# Editing a nanobody against a RimI-like acetylase

The target is a bacterial ribosomal protein S18 acetylase RimI-like enzyme.

Target sequence: MTTLHLLTPADLPTMRAMMALFGRVFDEPETFGAAPPSDAWLAQLLARDTFVALAAVRDGAVVGGLAGYILPKYEQARSEGYIYDLAVDAEHRRQGIATSLIAAMTREARARGAWVVFVQADHGDDPAIALYTGLGTREDVLHFDIPVG

Starting nanobody, numbered sequentially along the chain: QVQLVESGGGLVQAGGSLRLSCAASERSSSIVEMGWFRQAPGKEREFVAAIMLFSDATDYADSVKGRFTISRDNNKNTISLQMNSLKPEDTAVYYCAANELTPDGNIYEIEYHWGQGTQVTVSS

Backbone model:
Amino acid sequence: MTTLHLLTPADLPTMRAMMALFGRVFDEPETFGAAPPSDAWLAQLLARDTFVALAAVRDGAVVGGLAGYILPKYEQARSEGYIYDLAVDAEHRRQGIATSLIAAMTREARARGAWVVFVQADHGDDPAIALYTGLGTREDVLHFDIPVG
Amino acid sequence: QVQLVESGGGLVQAGGSLRLSCAASERSSSIVEMGWFRQAPGKEREFVAAIMLFSDATDYADSVKGRFTISRDNNKNTISLQMNSLKPEDTAVYYCAANELTPDGNIYEIEYHWGQGTQVTVSS
């Protein structure tokens, strides 16, 4: 049985397991493991209404996850949801886990005032592009990192 | 409880086509995805195709891309699988599947529902 867990400050071990999964799936062990945040940092983050963490759990193990944000907008009294990271363990794919994570995120975003959820995919990430192309309206944009010092 | 009923299986020559259908016994807004799996004798059940019910997004196994098309009949809780250019290796029992996502507090349960299966046989 697979369940999705909307993580709270009480769920730090699950949050850390999800971060480890992201590091493995994205092949970014430095990003997700070299300088882990404190329990206090993660608990504060999980307590915010503007952060959503959903962990897919099977047989006591995190097999997928979604981390996202709720962005209050200024042009109208509404929010947008942003799927920042979405991953499913390779051995658990095509069992509806990614679809369920996205469905749960859209429900959470709607409950928190969002009228749309958006997500980005890198060029060349064909599985992510295929998934998102079916879900929404594609828009091509350029991303820039501007160093802050 | 959601019950899934398949139809449309049968015997066909290689290169031919078949259309499978699957009807869910009742409308449920909690069903987020429906699809098809298949199992050949002595082999593990394998993914074939899926359609997300909140968007009509589709996914296909590499072995069937370009040959199979999954679709949904609006307002009837029915999906179909159009299978073209059939090969002997497509011979299997085809199972309809549905994922139901049920929230309970901070937990969402994913319940999998399976049909009884329909036999597809592709002769050489």
């Amino acid at each position: 049985m697979t369940t999705l867990h909307l993580l709270t400050p009480a769920d730090l071990p699950t949050m850390r397991a999800m971060m480890a999964l992201f590091g493995r799936v994205f092949d970014e062990p430095e990003t997700f493991g070299a300088a882990p945040p404190s329990d206090a940092w993660l608990a504060q983050l999980l307590a915010r209404d503007t952060f959503v963490a959903l962990a897919a759990v099977r047989d006591g193990a995190v097999v997928g996850g979604l981390a996202g944000y709720i962005l209050p907008k200024y042009e109208q009294a509404r929010s947008e949801g942003y799927i920042y990271d979405l991953a499913v363990d390779a051995e658990h794919r095509r069992q509806g886990i990614a679809t369920s994570l996205i469905a749960a995120m859209t429900r959470e975003a709607r409950a928190r005032g969002a009228w749309v959820v958006f997500v980005q995919a890198d060029h060349g990430d064909d599985p992510a592009i295929a998934l998102y192309t079916g879900l929404g309206t594609r828009e091509d944009v350029l991303h820039f990192d501007i160093p802050v010092g | 409880q959601v019950q899934l009923v398949e139809s449309g299986g049968g015997l066909v020559q290689a290169g031919g086509s078949l259309r499978l259908s699957c009807a869910a016994s009742e409308r449920s807004s909690s069903i987020v995805e429906m699809g098809w799996f298949r199992q050949a004798p002595g082999k593990e059940r394998e993914f074939v195709a899926a359609i997300m019910l909140f968007s009509d997004a589709t996914d296909y196994a590499d072995s069937v891309k370009g040959r199979f098309t999954i679709s949904r009949d609006n307002n009837k809780n029915t999906i179909s699988l159009q299978m073209n250019s059939l090969k002997p290796e497509d011979t299997a029992v085809y199972y309809c599947a549905a994922n139901e996502l049920t929230p309970d507090g901070n937990i969402y349960e994913i319940e999998y529902h399976w049909g009884q299966g329909t036999q597809v046989t592709v002769s050489s």

All structures and binding outcomes here are computed predictions, not measurements.

1. The first variant makes the edits E33D, F54I and S55D in the starting nanobody, our initial baseline. E33 hydrogen-bonds to target T99, F54 rests against target T99, I102 and L135, and S55 also meets L135. The edits appear to impair predicted binding severely. No reliable pose emerges, so contacts cannot explain why.

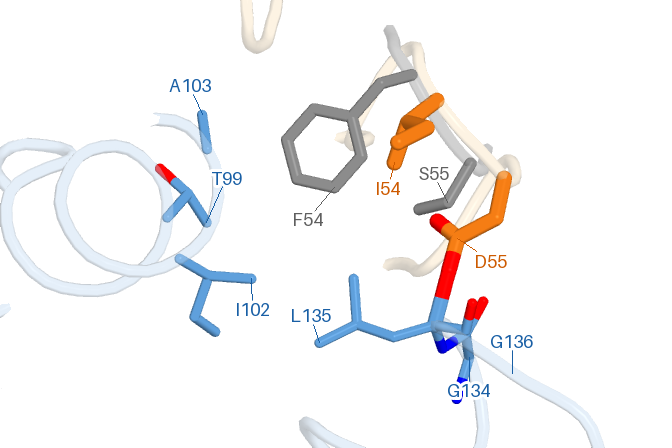
S55D and F54I near target T99, I102 and L135, with old side chains gray, new ones orange and target residues blue. These views use one predicted model apiece and draw its polar contacts as dashes; only those that persist from model to model count as bonds in the text.

2. M52I changes a CDR2 residue touching target T99, L131 and L135, and N106L a CDR3 residue whose backbone pairs with target L6. Compared with the baseline, they produce roughly equivalent predicted binding and are dropped. I52 loses L131, while L106 keeps the backbone bond and reaches target T8, so the effects may cancel.

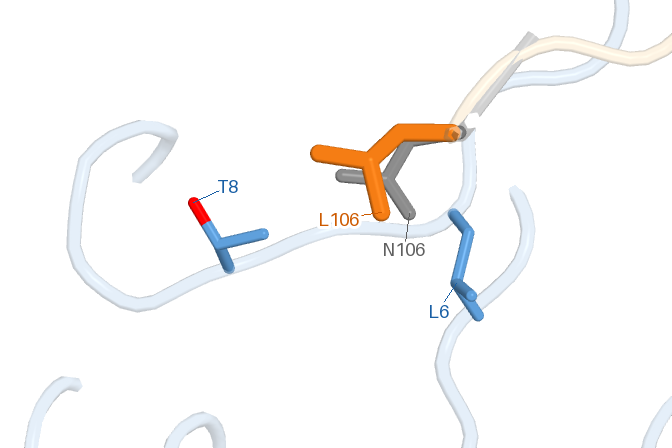
N106L beside target L6 and T8.

3. L101V and Y108M alter CDR3. L101 touches target L4, S100, A103 and A104, while Y108 lies against target L4, A104 and R107 and hydrogen-bonds to E108. This variant's modelled grip is looser than before. V101 retains only S100, and M108 loses R107 and E108, probably leaving the target's helix less well covered.

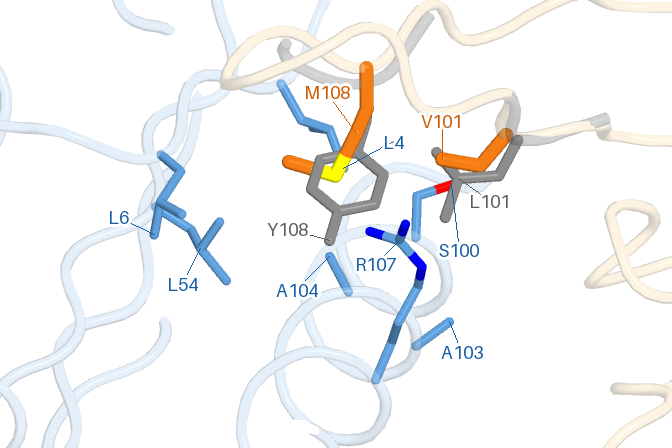
Y108M and L101V among target L4, S100, A104 and R107.

4. E33H and F54W replace the hydrogen-bond partner of target T99 and the ring against target T99, I102 and L135. The predicted association is disfavored relative to the baseline. H33 meets target G96, and W54 reaches target A103 and T106. Neither holds T99, which may outweigh those gains.

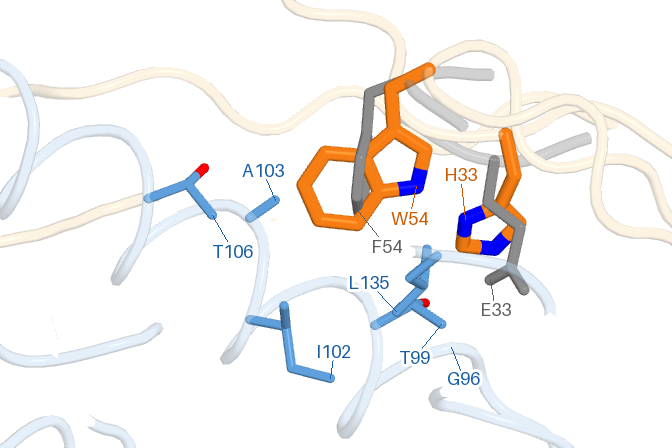
F54W and E33H near target G96, T99, I102 and T106.

5. Next come S30N, M52I and I110M. S30 has no stable contact, M52 touches target T99, L131 and L135, and I110 touches target T2, L4 and S100. The predicted hold tightens, making this the baseline. M110 keeps a backbone bond to T2 and trades L4 for target G96 and I97, N30 grazes target R107, and I52 again loses L131. Flexible methionine may fit the start of the helix better, though its effect is not isolated.

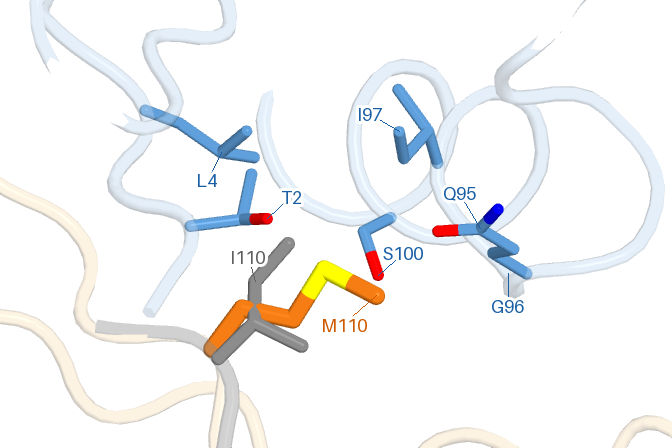
I110M among target T2, L4, G96, I97 and S100.

6. V32I enlarges a CDR1 residue touching target A103, and S55G removes a side chain that hydrogen-bonds to target G134 and touches L135. The complex shows improved computed binding, and both edits carry forward. I32 adds target T99 and S100, while the backbones of binder D56 and A57 now bond to G134. Both the extra packing and glycine's freedom to bend the loop could help.

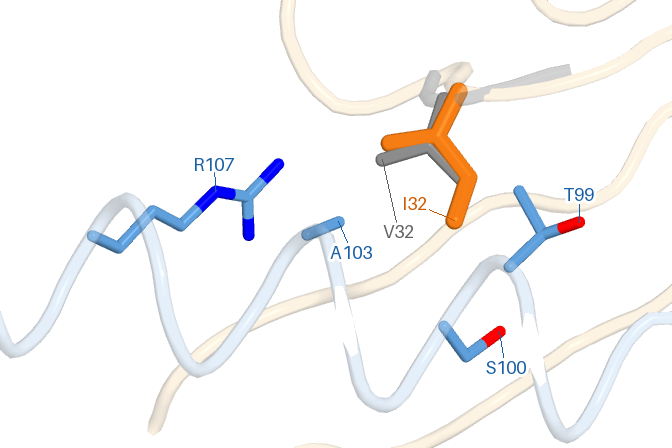
V32I beside target T99, S100 and A103.

7. E33Y, F54H and D59W alter a contact with target T99, the ring against target T99, I102, A103 and L135, and a salt bridge to target R94. They appear to impair predicted binding greatly. Y33 meets target G96 and W59 target L131, but H54 has no lasting partner. Losing both the nonpolar packing and the charge pair is the likely cost.

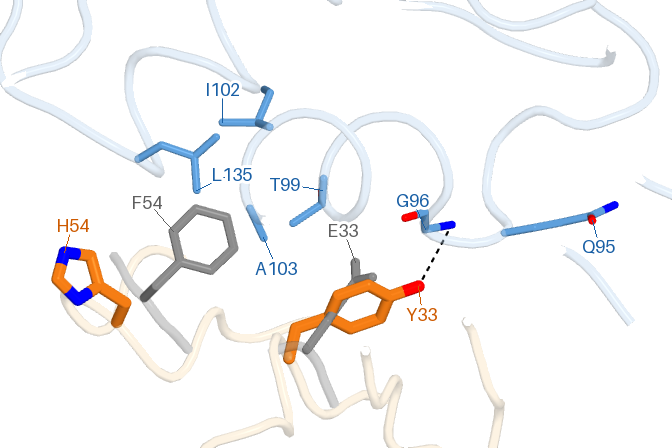
F54H and E33Y near target G96, T99, I102 and L135.

8. This variant combines E33Q, N99L, D104N and I107V. E33 touches target T99, binder N99 hydrogen-bonds to target S100, D104 has no stable contact, and I107 lies on target T3 and H5. The edits produce tighter predicted binding and join the baseline. Q33 hydrogen-bonds to T99 and L99 settles against target G96. These are plausible sources of the gain, since positions 104 and 107 show no change in partners.

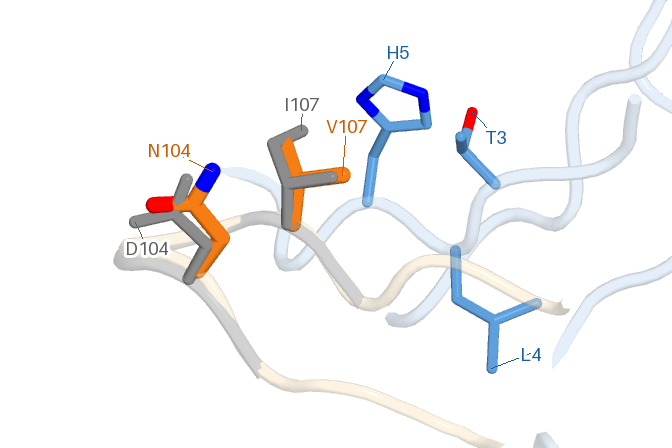
I107V and D104N with target T3, L4 and H5.

9. I52Y and A57F add rings to CDR2, where I52 touches target T99 and L135, and A57 sits against target G134 and L135. The modelled grip is far looser than before. Y52 gains a hydrogen bond to T99, and F57 exchanges L135 for target L131. These contacts hardly explain so large a loss, though crowding is possible.

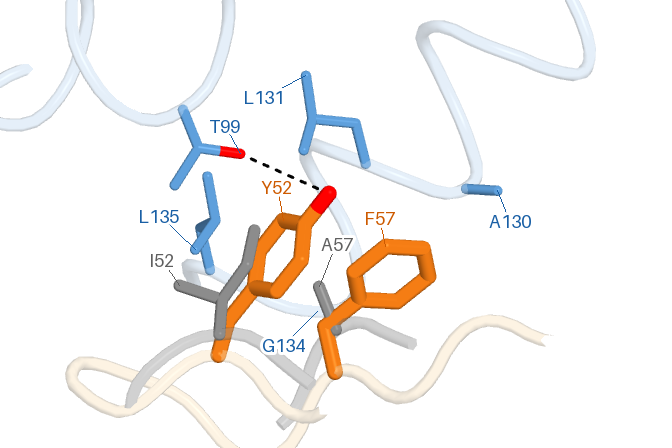
A57F and I52Y near target T99, L131, G134 and L135.

10. N30H, I32F, F54S and Y112L come together. N30 grazes target R107, I32 and F54 cover the target helix around T99 and A103, and Y112 hydrogen-bonds to the backbone of target Q95. The computed association is strongly disfavored relative to the baseline. H30 and F32 keep the same partners, but S54 and L112 disengage, which suggests that the lost aromatic residues matter most.

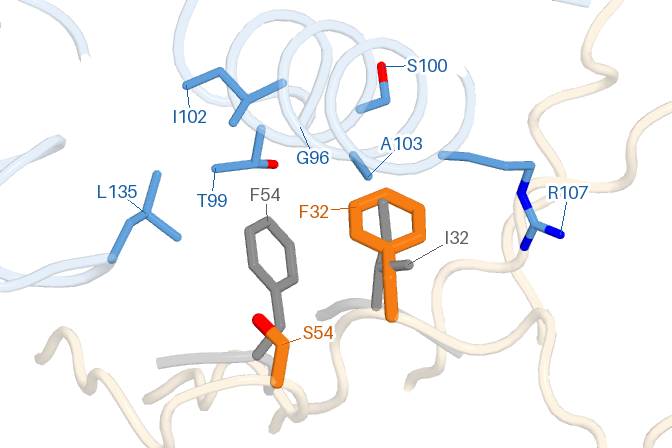
I32F and F54S near target T99, I102, A103 and L135.

11. The edits are S29T, D59N, V107L and Y112N. S29 brushes target R107, D59 pairs with target R94, V107 touches target T3 and H5, and Y112 bonds to target Q95. The predicted hold loosens. Neutral N59 loses the salt bridge, L107 loses T3, and N112 only skims Q95. Binder F47 also leaves R94, so the charge pair may hold that arginine in place.

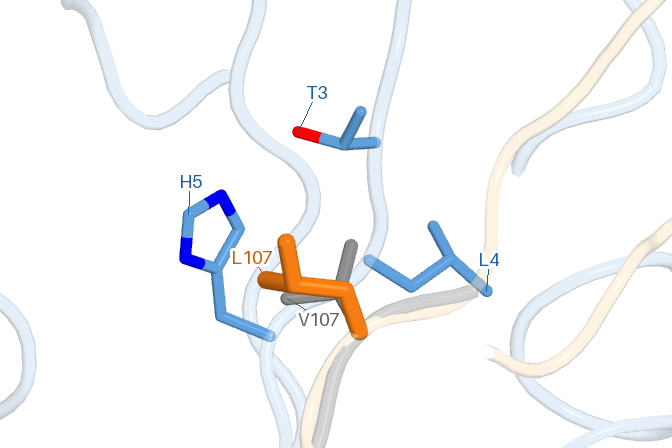
V107L beside target T3, L4 and H5.

12. F54Y, G55Q and D56N alter the CDR2 stretch facing the target's T99 helix, G134 and L135, while Y112Q replaces the partner of target Q95. The complex shows greatly impaired predicted binding. Q55 touches L135, but Y54 makes only glancing contacts, Q112 disengages, and both backbone bonds to G134 vanish. The loop may need glycine to seat closely.

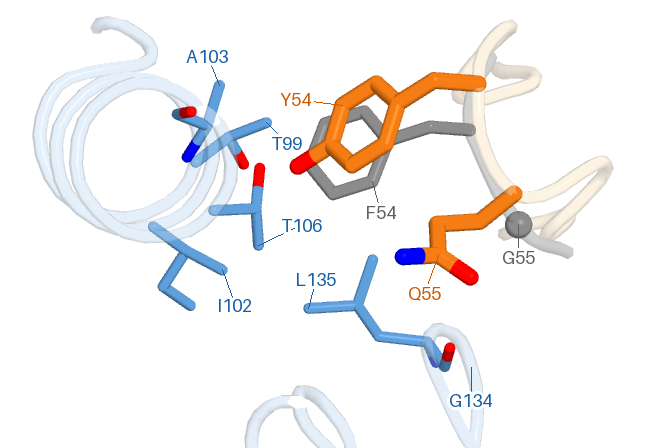
F54Y and G55Q near target T99, I102, G134 and L135.

13. G55E, D56L and A57L change the turn against target G134 and L135, and V107Y the residue on target T3 and H5. They appear to impair modelled binding severely. L57 reaches target L131, but the G134 backbone bonds disappear and Y107 loses T3. Unedited binder F54 also leaves target T99, I102 and A103, suggesting that the bulkier turn displaces it.

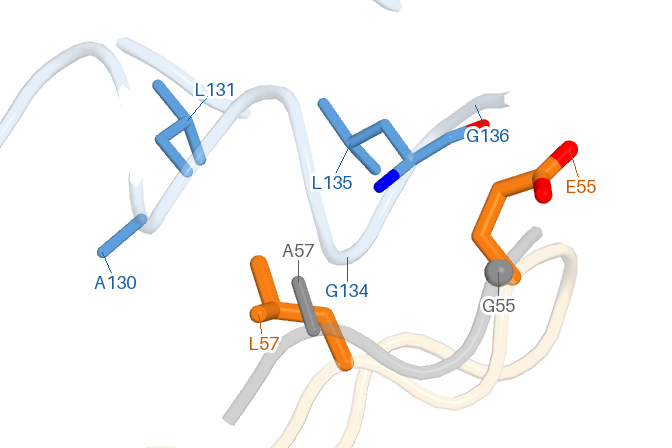
A57L and G55E near target L131, G134 and L135.

14. Y108F and Y112L replace tyrosines that hydrogen-bond to target E108 and Q95, respectively. Compared with the baseline, they produce looser predicted binding. F108 still lies on target L4 and A104 but lacks the hydroxyl for E108, and L112 has no lasting contact. Either loss could be responsible.

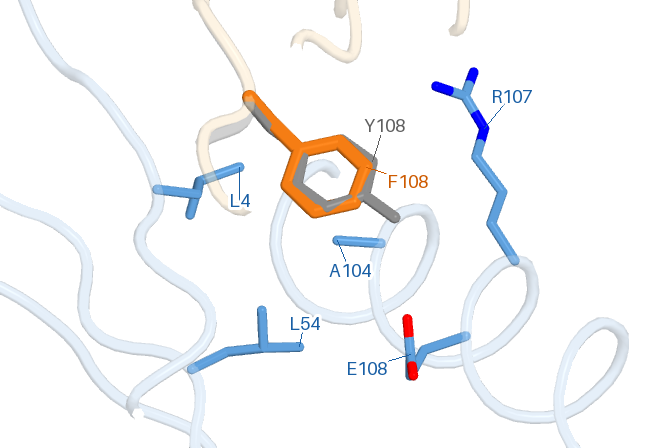
Y108F beside target L4, A104 and E108.

15. This variant carries I32S, L99K, N106R and V107L. I32 touches target T99, S100 and A103, L99 meets target G96, and N106 and V107 run along target T3, H5 and L6. Its expected grip is much looser than before. There is no dependable pose to inspect, although trading nonpolar packing for polar and charged groups may contribute.

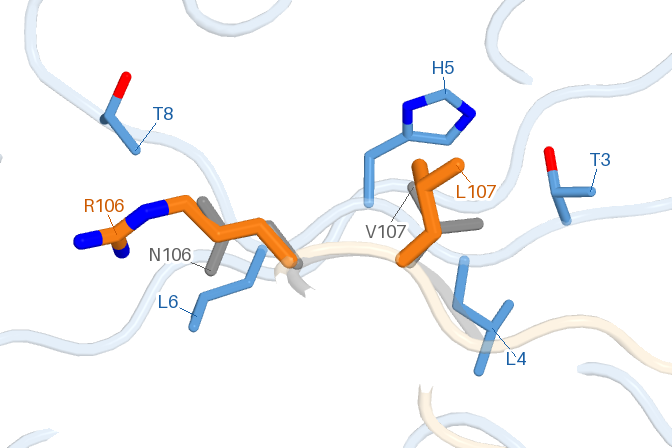
N106R and V107L with target T3, H5, L6 and T8.

16. F54Y and A57L return as a pair, replacing the ring on target T99, I102, A103 and L135 and the alanine on target G134 and L135. The predicted association is disfavored relative to the baseline. Y54 bonds to the T99 backbone but loses I102. L57 gains target L131 but loses L135 and its bond to G134. Both sites may have little room to spare.

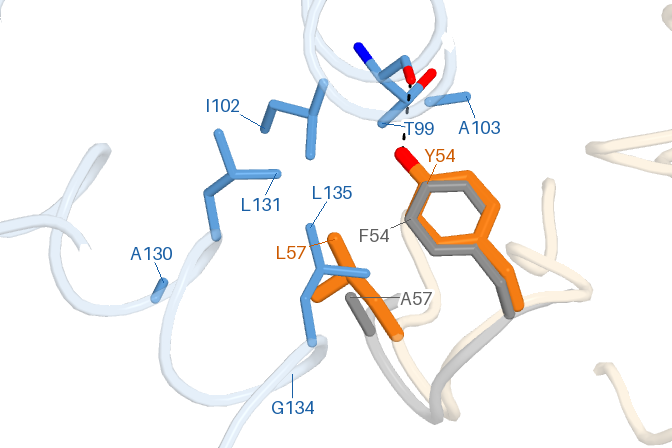
F54Y and A57L among target T99, I102, L131 and G134.

17. A57Y, D59Q and N106L change residues bonded to target G134, R94 and L6, respectively. With them, the computed hold loosens. Y57 and L106 keep their backbone bonds, and Y57 trades target L135 for A130 and L131. Binder Q59, F47 and Y60 are all left without R94, echoing D59N and pointing to the missing charge, though bulk at 57 may also hurt.

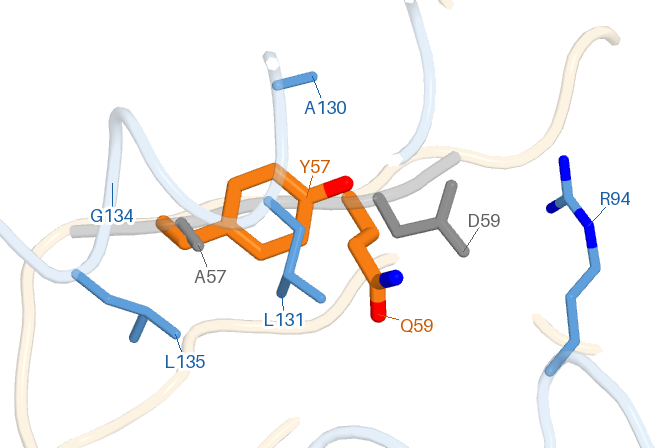
A57Y and D59Q near target R94, A130, L131 and G134.

The best design is variant 8, which carries S30N, V32I, E33Q, M52I, S55G, N99L, D104N, I107V and I110M. Its interface is confidently modelled, and it is predicted to bind far better than the starting nanobody.

Final sequence: QVQLVESGGGLVQAGGSLRLSCAASERSSNIIQMGWFRQAPGKEREFVAAIILFGDATDYADSVKGRFTISRDNNKNTISLQMNSLKPEDTAVYYCAALELTPNGNVYEMEYHWGQGTQVTVSS

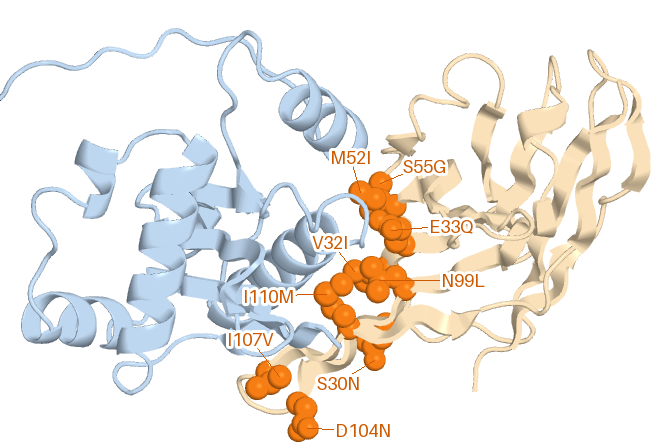
The final complex, with the target pale blue, the binder pale orange and side chains that differ from the start as orange spheres.

What does this target want? The predictions favor nonpolar cover over its helix around T99 to A103 and the neighboring L135, supplied by binder I32, I52, F54 and L101, with Q33 hydrogen-bonding to T99. Binder L99 and M110 cover target G96. A compact CDR2 turn, with G55 and A57, suits backbone bonding to target G134, and acidic D59 complements target R94.

In CDR3, the predictions favor backbone pairing of binder positions 106, 108 and 110 with target L6, L4 and T2, a beta-branched residue at 107, and tyrosines at 108 and 112 to reach target E108 and Q95. They argue against replacing binder F54 or those tyrosines, enlarging position 57, or neutralizing position 59. Because every variant combines edits, these preferences are inferred from patterns, and none is established for a single position.